# Exploring an antibody interface with a bacterial DUF1232 protein

The target is a bacterial DUF1232 domain-containing protein: MIFKKRRYPLPRFPHNVAREFKLYCEVLPDERVLEFIPEVSEVVAHFHELSEQHPLLDIERVDEIGRMCTELLQTYPNCKPAHKRMIVGAVRYFASTDDPMSETSFASGLDDDVRVLNHVAEELGRDDLYLEE

The starting binder is an antibody Fv: VH: EVQLQESGPSLVKPSQTLSLTCSVTGDSIDDGYWSWIRKFPGNKLEYMGYIRDKGRTRYHPSLKSRISITRDTSKNQHYLQLSSVTTEDTATYYCANGHLVYWGEGTLVTVSA VL: DIVLTQSPATLSVTPGDSVSLSCRASQSIGKVLHWYQQKSHESPRLLIKYANILASGIPSRFSGSGSGTDFTLSINSVETEDFGMYFCQQLYLIFNTFGGGTKLEIK

The predicted pose of the binder on its target:
Amino acid sequence: MIFKKRRYPLPRFPHNVAREFKLYCEVLPDERVLEFIPEVSEVVAHFHELSEQHPLLDIERVDEIGRMCTELLQTYPNCKPAHKRMIVGAVRYFASTDDPMSETSFASGLDDDVRVLNHVAEELGRDDLYLEE
Amino acid sequence: EVQLQESGPSLVKPSQTLSLTCSVTGDSIDDGYWSWIRKFPGNKLEYMGYIRDKGRTRYHPSLKSRISITRDTSKNQHYLQLSSVTTEDTATYYCANGHLVYWGEGTLVTVSA
Amino acid sequence: DIVLTQSPATLSVTPGDSVSLSCRASQSIGKVLHWYQQKSHESPRLLIKYANILASGIPSRFSGSGSGTDFTLSINSVETEDFGMYFCQQLYLIFNTFGGGTKLEIK
Repeated sequence: MIFKKRRYPLPRFPHNVAREFKLYCEVLPDERVLEFIPEVSEVVAHFHELSEQHPLLDIERVDEIGRMCTELLQTYPNCKPAHKRMIVGAVRYFASTDDPMSETSFASGLDDDVRVLNHVAEELGRDDLYLEE
Repeated sequence: EVQLQESGPSLVKPSQTLSLTCSVTGDSIDDGYWSWIRKFPGNKLEYMGYIRDKGRTRYHPSLKSRISITRDTSKNQHYLQLSSVTTEDTATYYCANGHLVYWGEGTLVTVSA
Repeated sequence: DIVLTQSPATLSVTPGDSVSLSCRASQSIGKVLHWYQQKSHESPRLLIKYANILASGIPSRFSGSGSGTDFTLSINSVETEDFGMYFCQQLYLIFNTFGGGTKLEIK
């Protein structure tokens, strides 16, 4: 068997993104996952509030991530279990990034979130959703 | 069954502060989102803002300098304060849960000299 | 800000007619759009959530469709209790906005 070459592999250094992402992966009831949509909106709104005091925060990137999370969540009911758990994993990974200006986050401190989301989009065959790095 | 009821004055003078109370029964305001919405003459609705668990708030940008939403979880009430009102703030004010499934009856507030 | 434009502003119909109400968003909002009904002297009532999911307790003659920028609320065989205002609401990302409403009135 030839392994598929990935465009968006998950990094292991300096942080093990793959491990953290896998910890968030879970299959949940469809109705519970729809409730993630307003939580994504709250996370995005929180970043907008932070941007008033952090001019290097890329708010357009935050909006793109939020849109992608919301689109993935809307597809959730129609996905097979393997894809369902990845969508939950990616959205939870983004939601855990409530302080993008920590020591490990810089002006583009959402790079790991983009990597996780693009990884999931690739697994789902959704190259239409890819975010630019 | 969740029920919400607005209370407060129906007439407020320009430049004063509009203050309303939302009393909630059938659910605890400790959790979730609790919102204020207003309906202007002419049927235009405006989402004013919310308060959520741990007291965090979000406000409509046009109101951010004048609005305050607070809560008292021991009374199961949340409050709207809108300062420096003008006649353009005349509206029916509703409180609602964050998913806007449960709404209060609404209270008309007229801002007039 | 995301602007929601509802059309028509007023729709006059006879009970038993089937109708469609339009809501158009100024930018794509996926399916993150709700529909509300408000009758005279009543509070708004949630009808449809996330473009096409019927809210609890809402009669099946109501349905929603659409995605992206164009959304439709359909009422199959209007009943006398259905007359009133209809509003769409977007919850896409940063801040909720409502459409201007459509008045459904008896012909």

The site is a helical surface where target Glu39, Glu42 and Glu49 form salt bridges with heavy-chain arginines. The light chain lies against target Ile37, Ser41, Val44, Arg67, Thr70 and Gln74. Numbering is sequential along each chain.

Every structure and effect here comes from computer prediction, not measurement. Each mutant is built on, and compared with, the incumbent, the best design so far.

## 1. Light-chain Leu93Arg

Leu93, in CDR-L3, rests against target Val44 and Gly66, and its backbone hydrogen-bonds to Ser41. Could Leu93Arg boost binding?

No, predicted binding drops sharply. The mutant has no reliable modelled placement, so contacts cannot explain the loss.

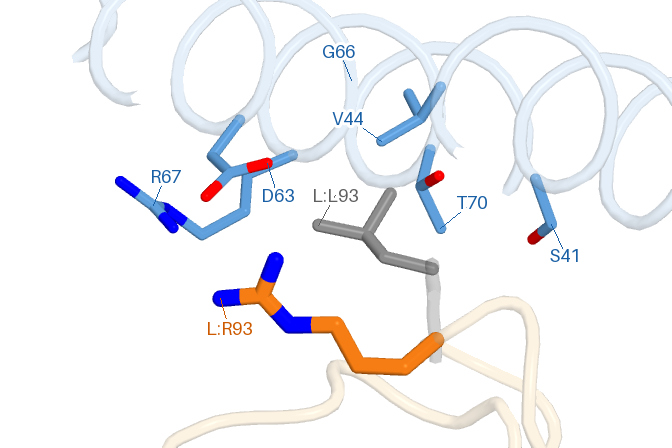
Light-chain Leu93Arg, overlaid on the incumbent's pose near target Ser41, Val44 and Gly66, with the old side chain gray, the new orange and target residues blue. Only one of the repeated predictions is pictured each time, with dashes for its possible hydrogen bonds; the text follows the consensus of the predictions, so the two can differ.

## 2. Light-chain Ile94Leu

Ile94, also in CDR-L3, touches target His48. Does Ile94Leu retain, exceed or fall short of the incumbent's binding?

It is predicted to exceed it, and becomes the incumbent. Leu94 adds contact with target Ala45 and takes over the backbone hydrogen bond to Ser41 from its neighbor. Branching farther from the backbone may fit this helix better.

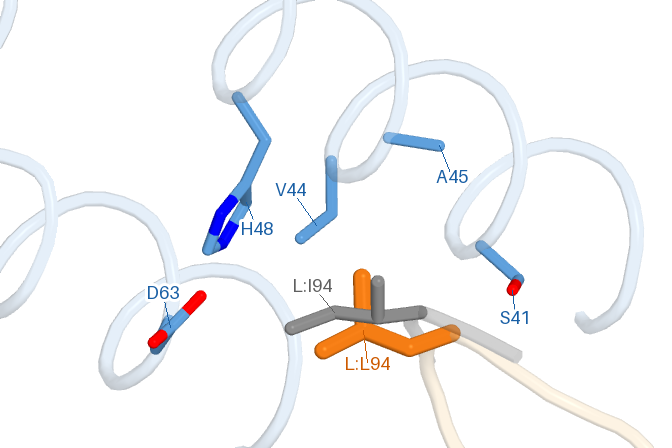
Light-chain Ile94Leu beside target Ser41, Ala45 and His48.

## 3. Light-chain Tyr92Phe + Leu93Thr

Tyr92 leans on target Arg67 and Thr70, and Leu93 on Ser41, Gly66 and Arg67. What does the pair do to binding?

Negative, and strongly so, in the prediction. No dependable arrangement emerges, and this mutant cannot separate the two replacements.

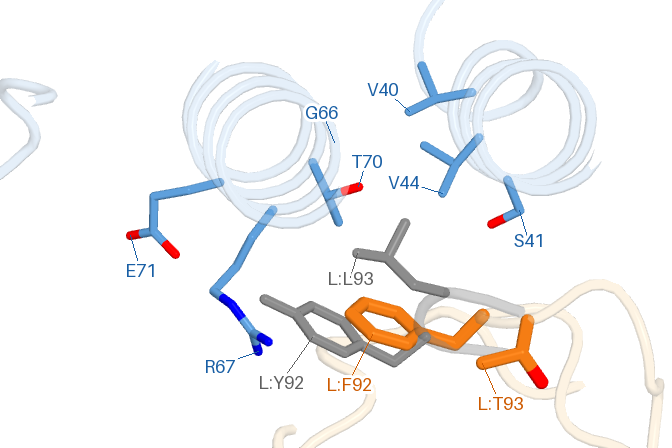
Light-chain Tyr92Phe + Leu93Thr near target Ser41, Gly66, Arg67 and Thr70.

## 4. Light-chain Lys49Arg

Framework Lys49 forms a salt bridge with target Glu31. Could Lys49Arg strengthen binding?

No, predicted binding stays level, and the incumbent stands. Arg49 makes no lasting target contact, suggesting that the bridge contributes little.

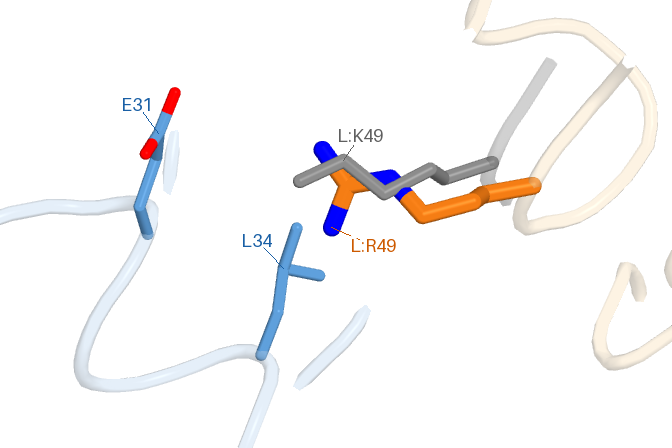
Light-chain Lys49Arg near target Glu31 and Leu34.

## 5. Light-chain Gly30Leu

Gly30, in CDR-L1, only grazes target Gln74. How does Gly30Leu compare with the incumbent?

It far exceeds it in predicted binding and takes its place. Leu30 settles against target Thr70 and Glu71, probably covering surface that glycine leaves bare. Even polar residues offer carbon atoms for such packing.

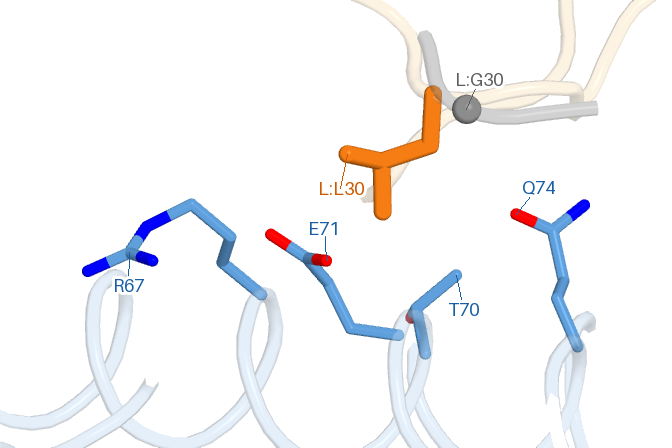
Light-chain Gly30Leu beside target Thr70, Glu71 and Gln74.

## 6. Heavy-chain Tyr33Met

Tyr33, in CDR-H1, brushes target Pro38 and Glu39. What is the effect of Tyr33Met?

Neutral, as modelled, so tyrosine stays. Met33 just reaches target Pro38, apparently trading one marginal contact for another.

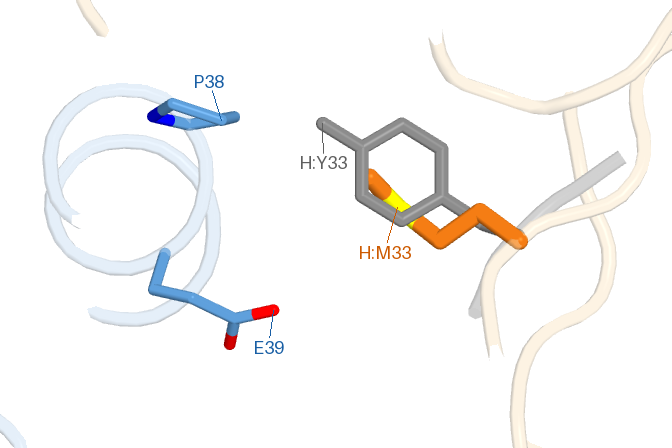
Heavy-chain Tyr33Met near target Pro38 and Glu39.

## 7. Heavy-chain Tyr33Trp + light-chain Leu93Arg

Tyr33 skims target Pro38 and Glu39, while Leu93 touches Gly66 and bonds through its backbone to Ser41. Could this pair boost binding?

Yes, predicted binding improves, and both enter the incumbent. Trp33 lies against target Pro38 and Glu42 and hydrogen-bonds to Glu39, while Arg93 meets Val44. Heavy-chain His99 gains contact with target Glu35, though heavy-chain Lys64 loses its bridge to target Glu52.

Tryptophan's broad ring and NH group plausibly suit this patch, but neither replacement can take sole credit. Leu93Arg fared badly in mutant 1, so its effect seems to depend on the surrounding sequence.

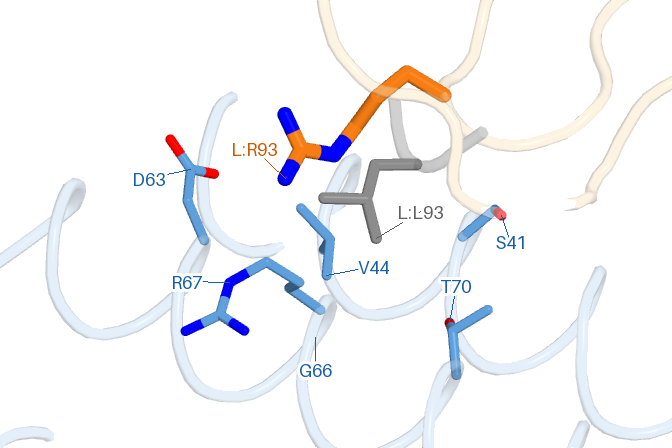
Light-chain Leu93Arg near target Ser41, Val44 and Gly66.

## 8. Light-chain Lys31Arg

The backbone of Lys31, in CDR-L1, hydrogen-bonds to target Gln74. Does Lys31Arg match, beat or trail the incumbent?

It matches it in the prediction, and lysine stays. Arg31 keeps that bond, packs against target Gln74 and bonds to its backbone, yet these additions bring no clear gain.

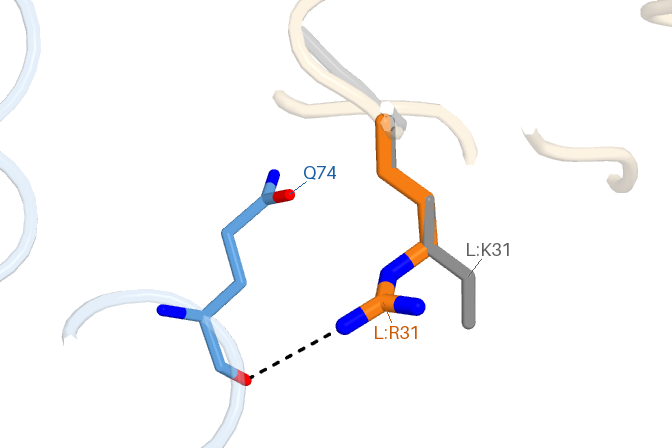
Light-chain Lys31Arg beside target Gln74.

## 9. Light-chain Leu30Val + Leu94Ile

Leu30 covers target Arg67, Thr70 and Glu71, and Leu94 lies along Ser41, Glu42 and Ala45. How does the pair affect binding?

Negatively, with a large predicted loss. Val30 instead meets target Ile37 and Gln74, while Ile94 lacks the Ala45 contact. Light-chain Tyr92 also loses target Arg67. Both new side chains branch close to the backbone, which may fit poorly, though their shares of the loss are unknown.

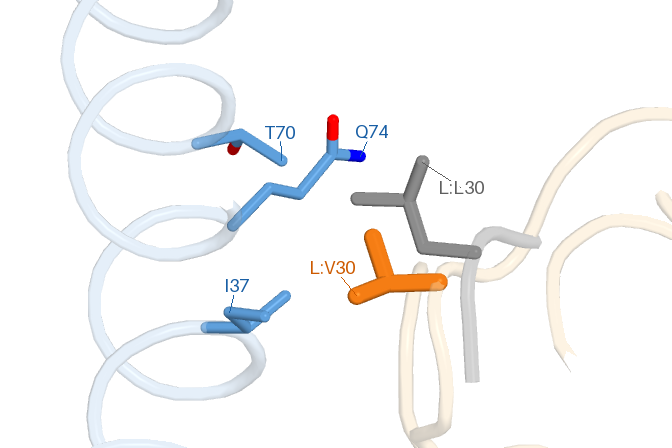
Light-chain Leu30Val near target Ile37, Thr70 and Gln74, with the incumbent overlaid on the new pose.

## 10. Heavy-chain Arg58Met

Arg58, in CDR-H2, forms salt bridges with target Glu42 and Glu49 and touches Ala45. Could Arg58Met improve binding?

No, binding is expected to stay level, and arginine remains. Met58 simply rests against target Glu49. The lost bridges may be dispensable because heavy-chain Arg52 and Arg56 still pair with target Glu42.

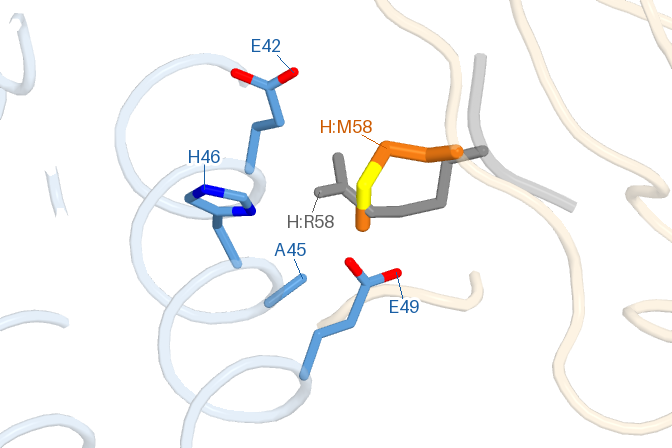
Heavy-chain Arg58Met near target Glu42, Ala45 and Glu49.

## 11. Light-chain Leu30Tyr

Leu30 sits against target Arg67, Thr70 and Glu71. Does Leu30Tyr retain, exceed or fall short of the incumbent's binding?

It falls far short in the prediction. Tyr30 keeps target Thr70 and reaches Gln74, but gives up Arg67 and Glu71. Light-chain Leu91 and Tyr92 lose their links to target Ser41 and Arg67, respectively. The rigid ring probably fits worse than leucine and unsettles the neighboring loop.

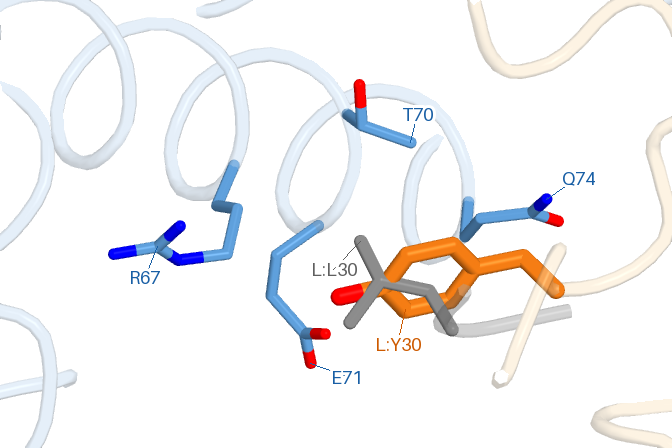
Light-chain Leu30Tyr near target Arg67, Thr70, Glu71 and Gln74.

## 12. Light-chain Tyr92Phe

Tyr92 presses on target Arg67 and Thr70, with a backbone hydrogen bond to Ser41. What is the effect of Tyr92Phe?

Neutral, by prediction, leaving the incumbent in place. Phe92 preserves these contacts, so the hydroxyl appears unnecessary. This casts suspicion on Leu93Thr in mutant 3, although the background differs.

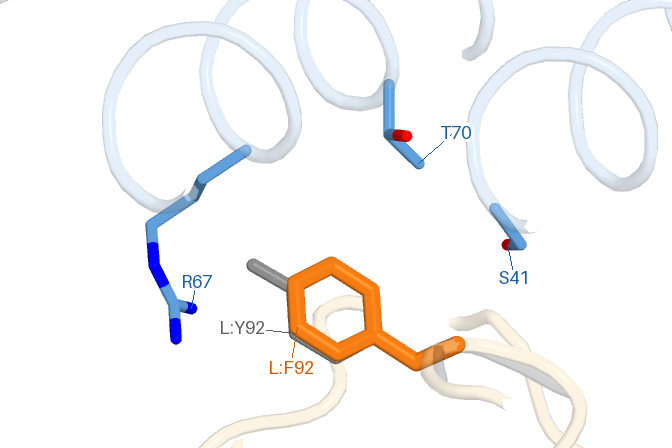
Light-chain Tyr92Phe beside target Ser41, Arg67 and Thr70.

## 13. Heavy-chain Gly98Leu + light-chain Asn96Trp

Neither Gly98, in CDR-H3, nor Asn96, in CDR-L3, consistently touches the target. Could enlarging both boost binding?

No, modelled binding holds level, and neither is kept. Leu98 remains out of contact, while Trp96 meets target Pro38 and hydrogen-bonds to Ser41. Losses elsewhere may offset this, including the bond from heavy-chain Trp33 to target Glu39.

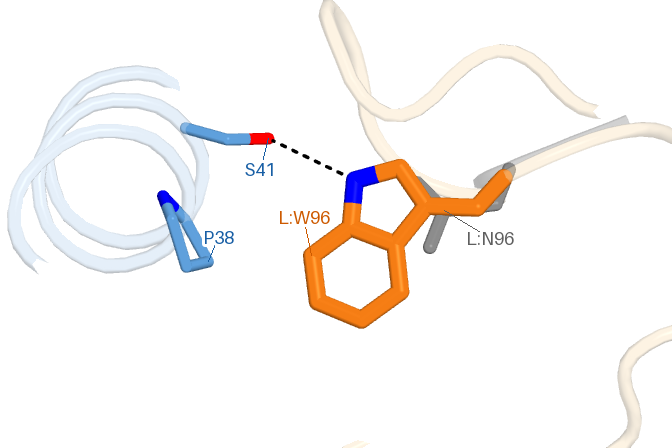
Light-chain Asn96Trp beside target Pro38 and Ser41.

## 14. Heavy-chain Val101Glu + light-chain Tyr92Phe

Val101, in CDR-H3, has no persistent target contact, while Tyr92 engages target Ser41, Arg67 and Thr70. How does this pair compare with the incumbent?

It retains the predicted binding without displacing the incumbent. Phe92 keeps tyrosine's contacts, and Glu101 stays clear of the target, which probably makes its charge tolerable.

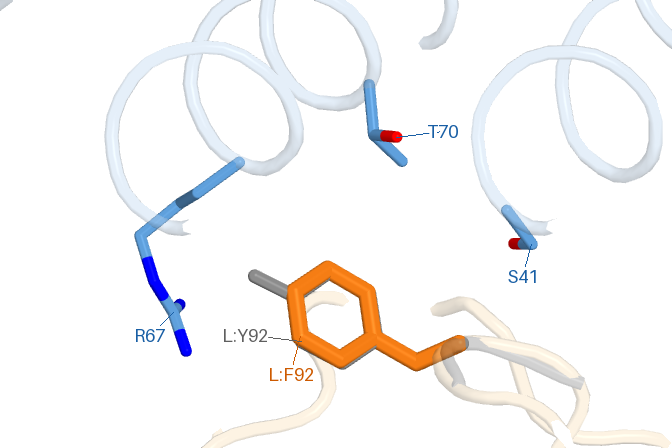
Light-chain Tyr92Phe near target Ser41, Arg67 and Thr70.

## 15. Light-chain Val32Arg

Val32, in CDR-L1, nestles against target Ile37. What does Val32Arg do to binding?

Negative, with a steep predicted drop. The mutant finds no convincing placement. A long, charged side chain plausibly disrupts this compact hydrophobic contact.

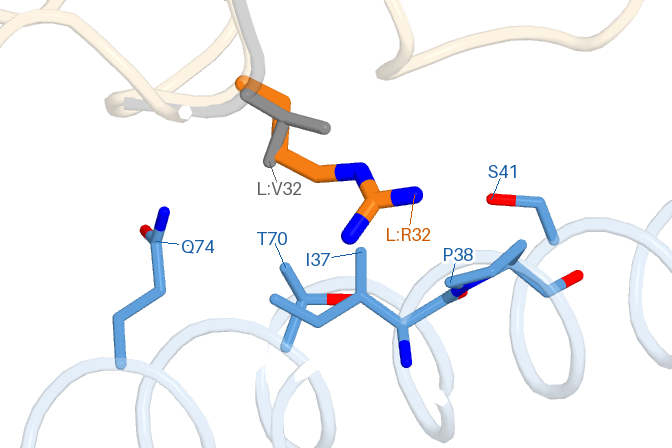
Light-chain Val32Arg, overlaid on the incumbent's pose near target Ile37, Pro38 and Ser41.

## 16. Light-chain Lys31Arg + Tyr92Phe

Lys31 bonds through its backbone to target Gln74, and Tyr92 engages Ser41, Arg67 and Thr70. Could replacing them together boost binding?

No, predicted binding stays level and the incumbent holds. Arg31 again adds contact with target Gln74 and Phe92 preserves tyrosine's contacts, much as each does alone.

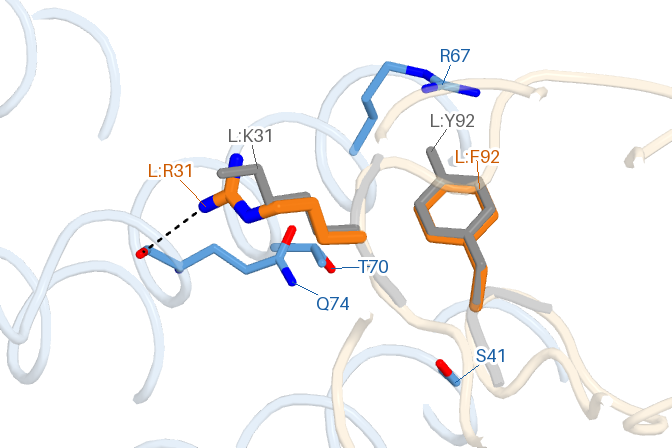
Light-chain Lys31Arg + Tyr92Phe beside target Ser41, Arg67, Thr70 and Gln74.

## The resulting design

Mutant 7 is the best overall, with a confidently modelled interface and far better predicted binding than the start. It carries heavy-chain Tyr33Trp and light-chain Gly30Leu + Leu93Arg + Ile94Leu.

Its sequence is: VH: EVQLQESGPSLVKPSQTLSLTCSVTGDSIDDGWWSWIRKFPGNKLEYMGYIRDKGRTRYHPSLKSRISITRDTSKNQHYLQLSSVTTEDTATYYCANGHLVYWGEGTLVTVSA VL: DIVLTQSPATLSVTPGDSVSLSCRASQSILKVLHWYQQKSHESPRLLIKYANILASGIPSRFSGSGSGTDFTLSINSVETEDFGMYFCQQLYRLFNTFGGGTKLEIK

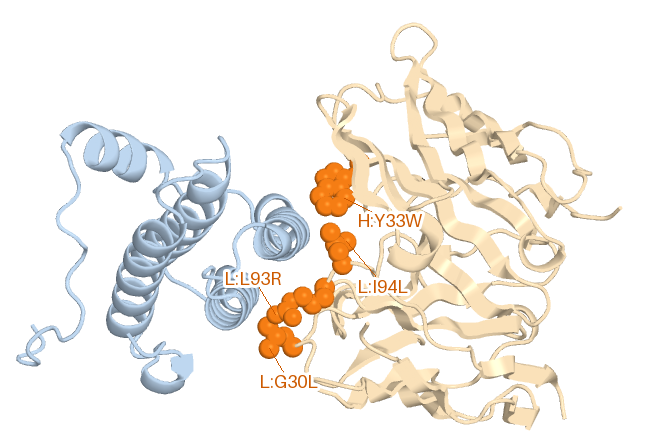
The whole final complex, with the target pale blue, the binder pale orange and side chains that differ from the start as orange spheres.

## What does this target want from a binder?

The predictions chiefly favor well-fitted nonpolar side chains on the light chain: leucine at 30 against target Arg67, Thr70 and Glu71, leucine at 94 along target Ser41 and Ala45, and compact Val32 against target Ile37. At light-chain 92, either tyrosine or phenylalanine serves. The backbone of that loop hydrogen-bonds to target Ser41.

On the heavy chain, Tyr50, Arg52 and Arg56 engage target Glu42, though their importance is untested, while Arg58 appears replaceable. Heavy-chain Trp33, over target Pro38 and Glu39, is favored together with light-chain Arg93, and the two are best kept as a pair.

The predictions disfavor light-chain Tyr30, Arg32, Val30 with Ile94, Phe92 with Thr93, and Arg93 alone in the starting sequence. Extra contacts, such as those of light-chain Arg31, do not by themselves improve predicted binding.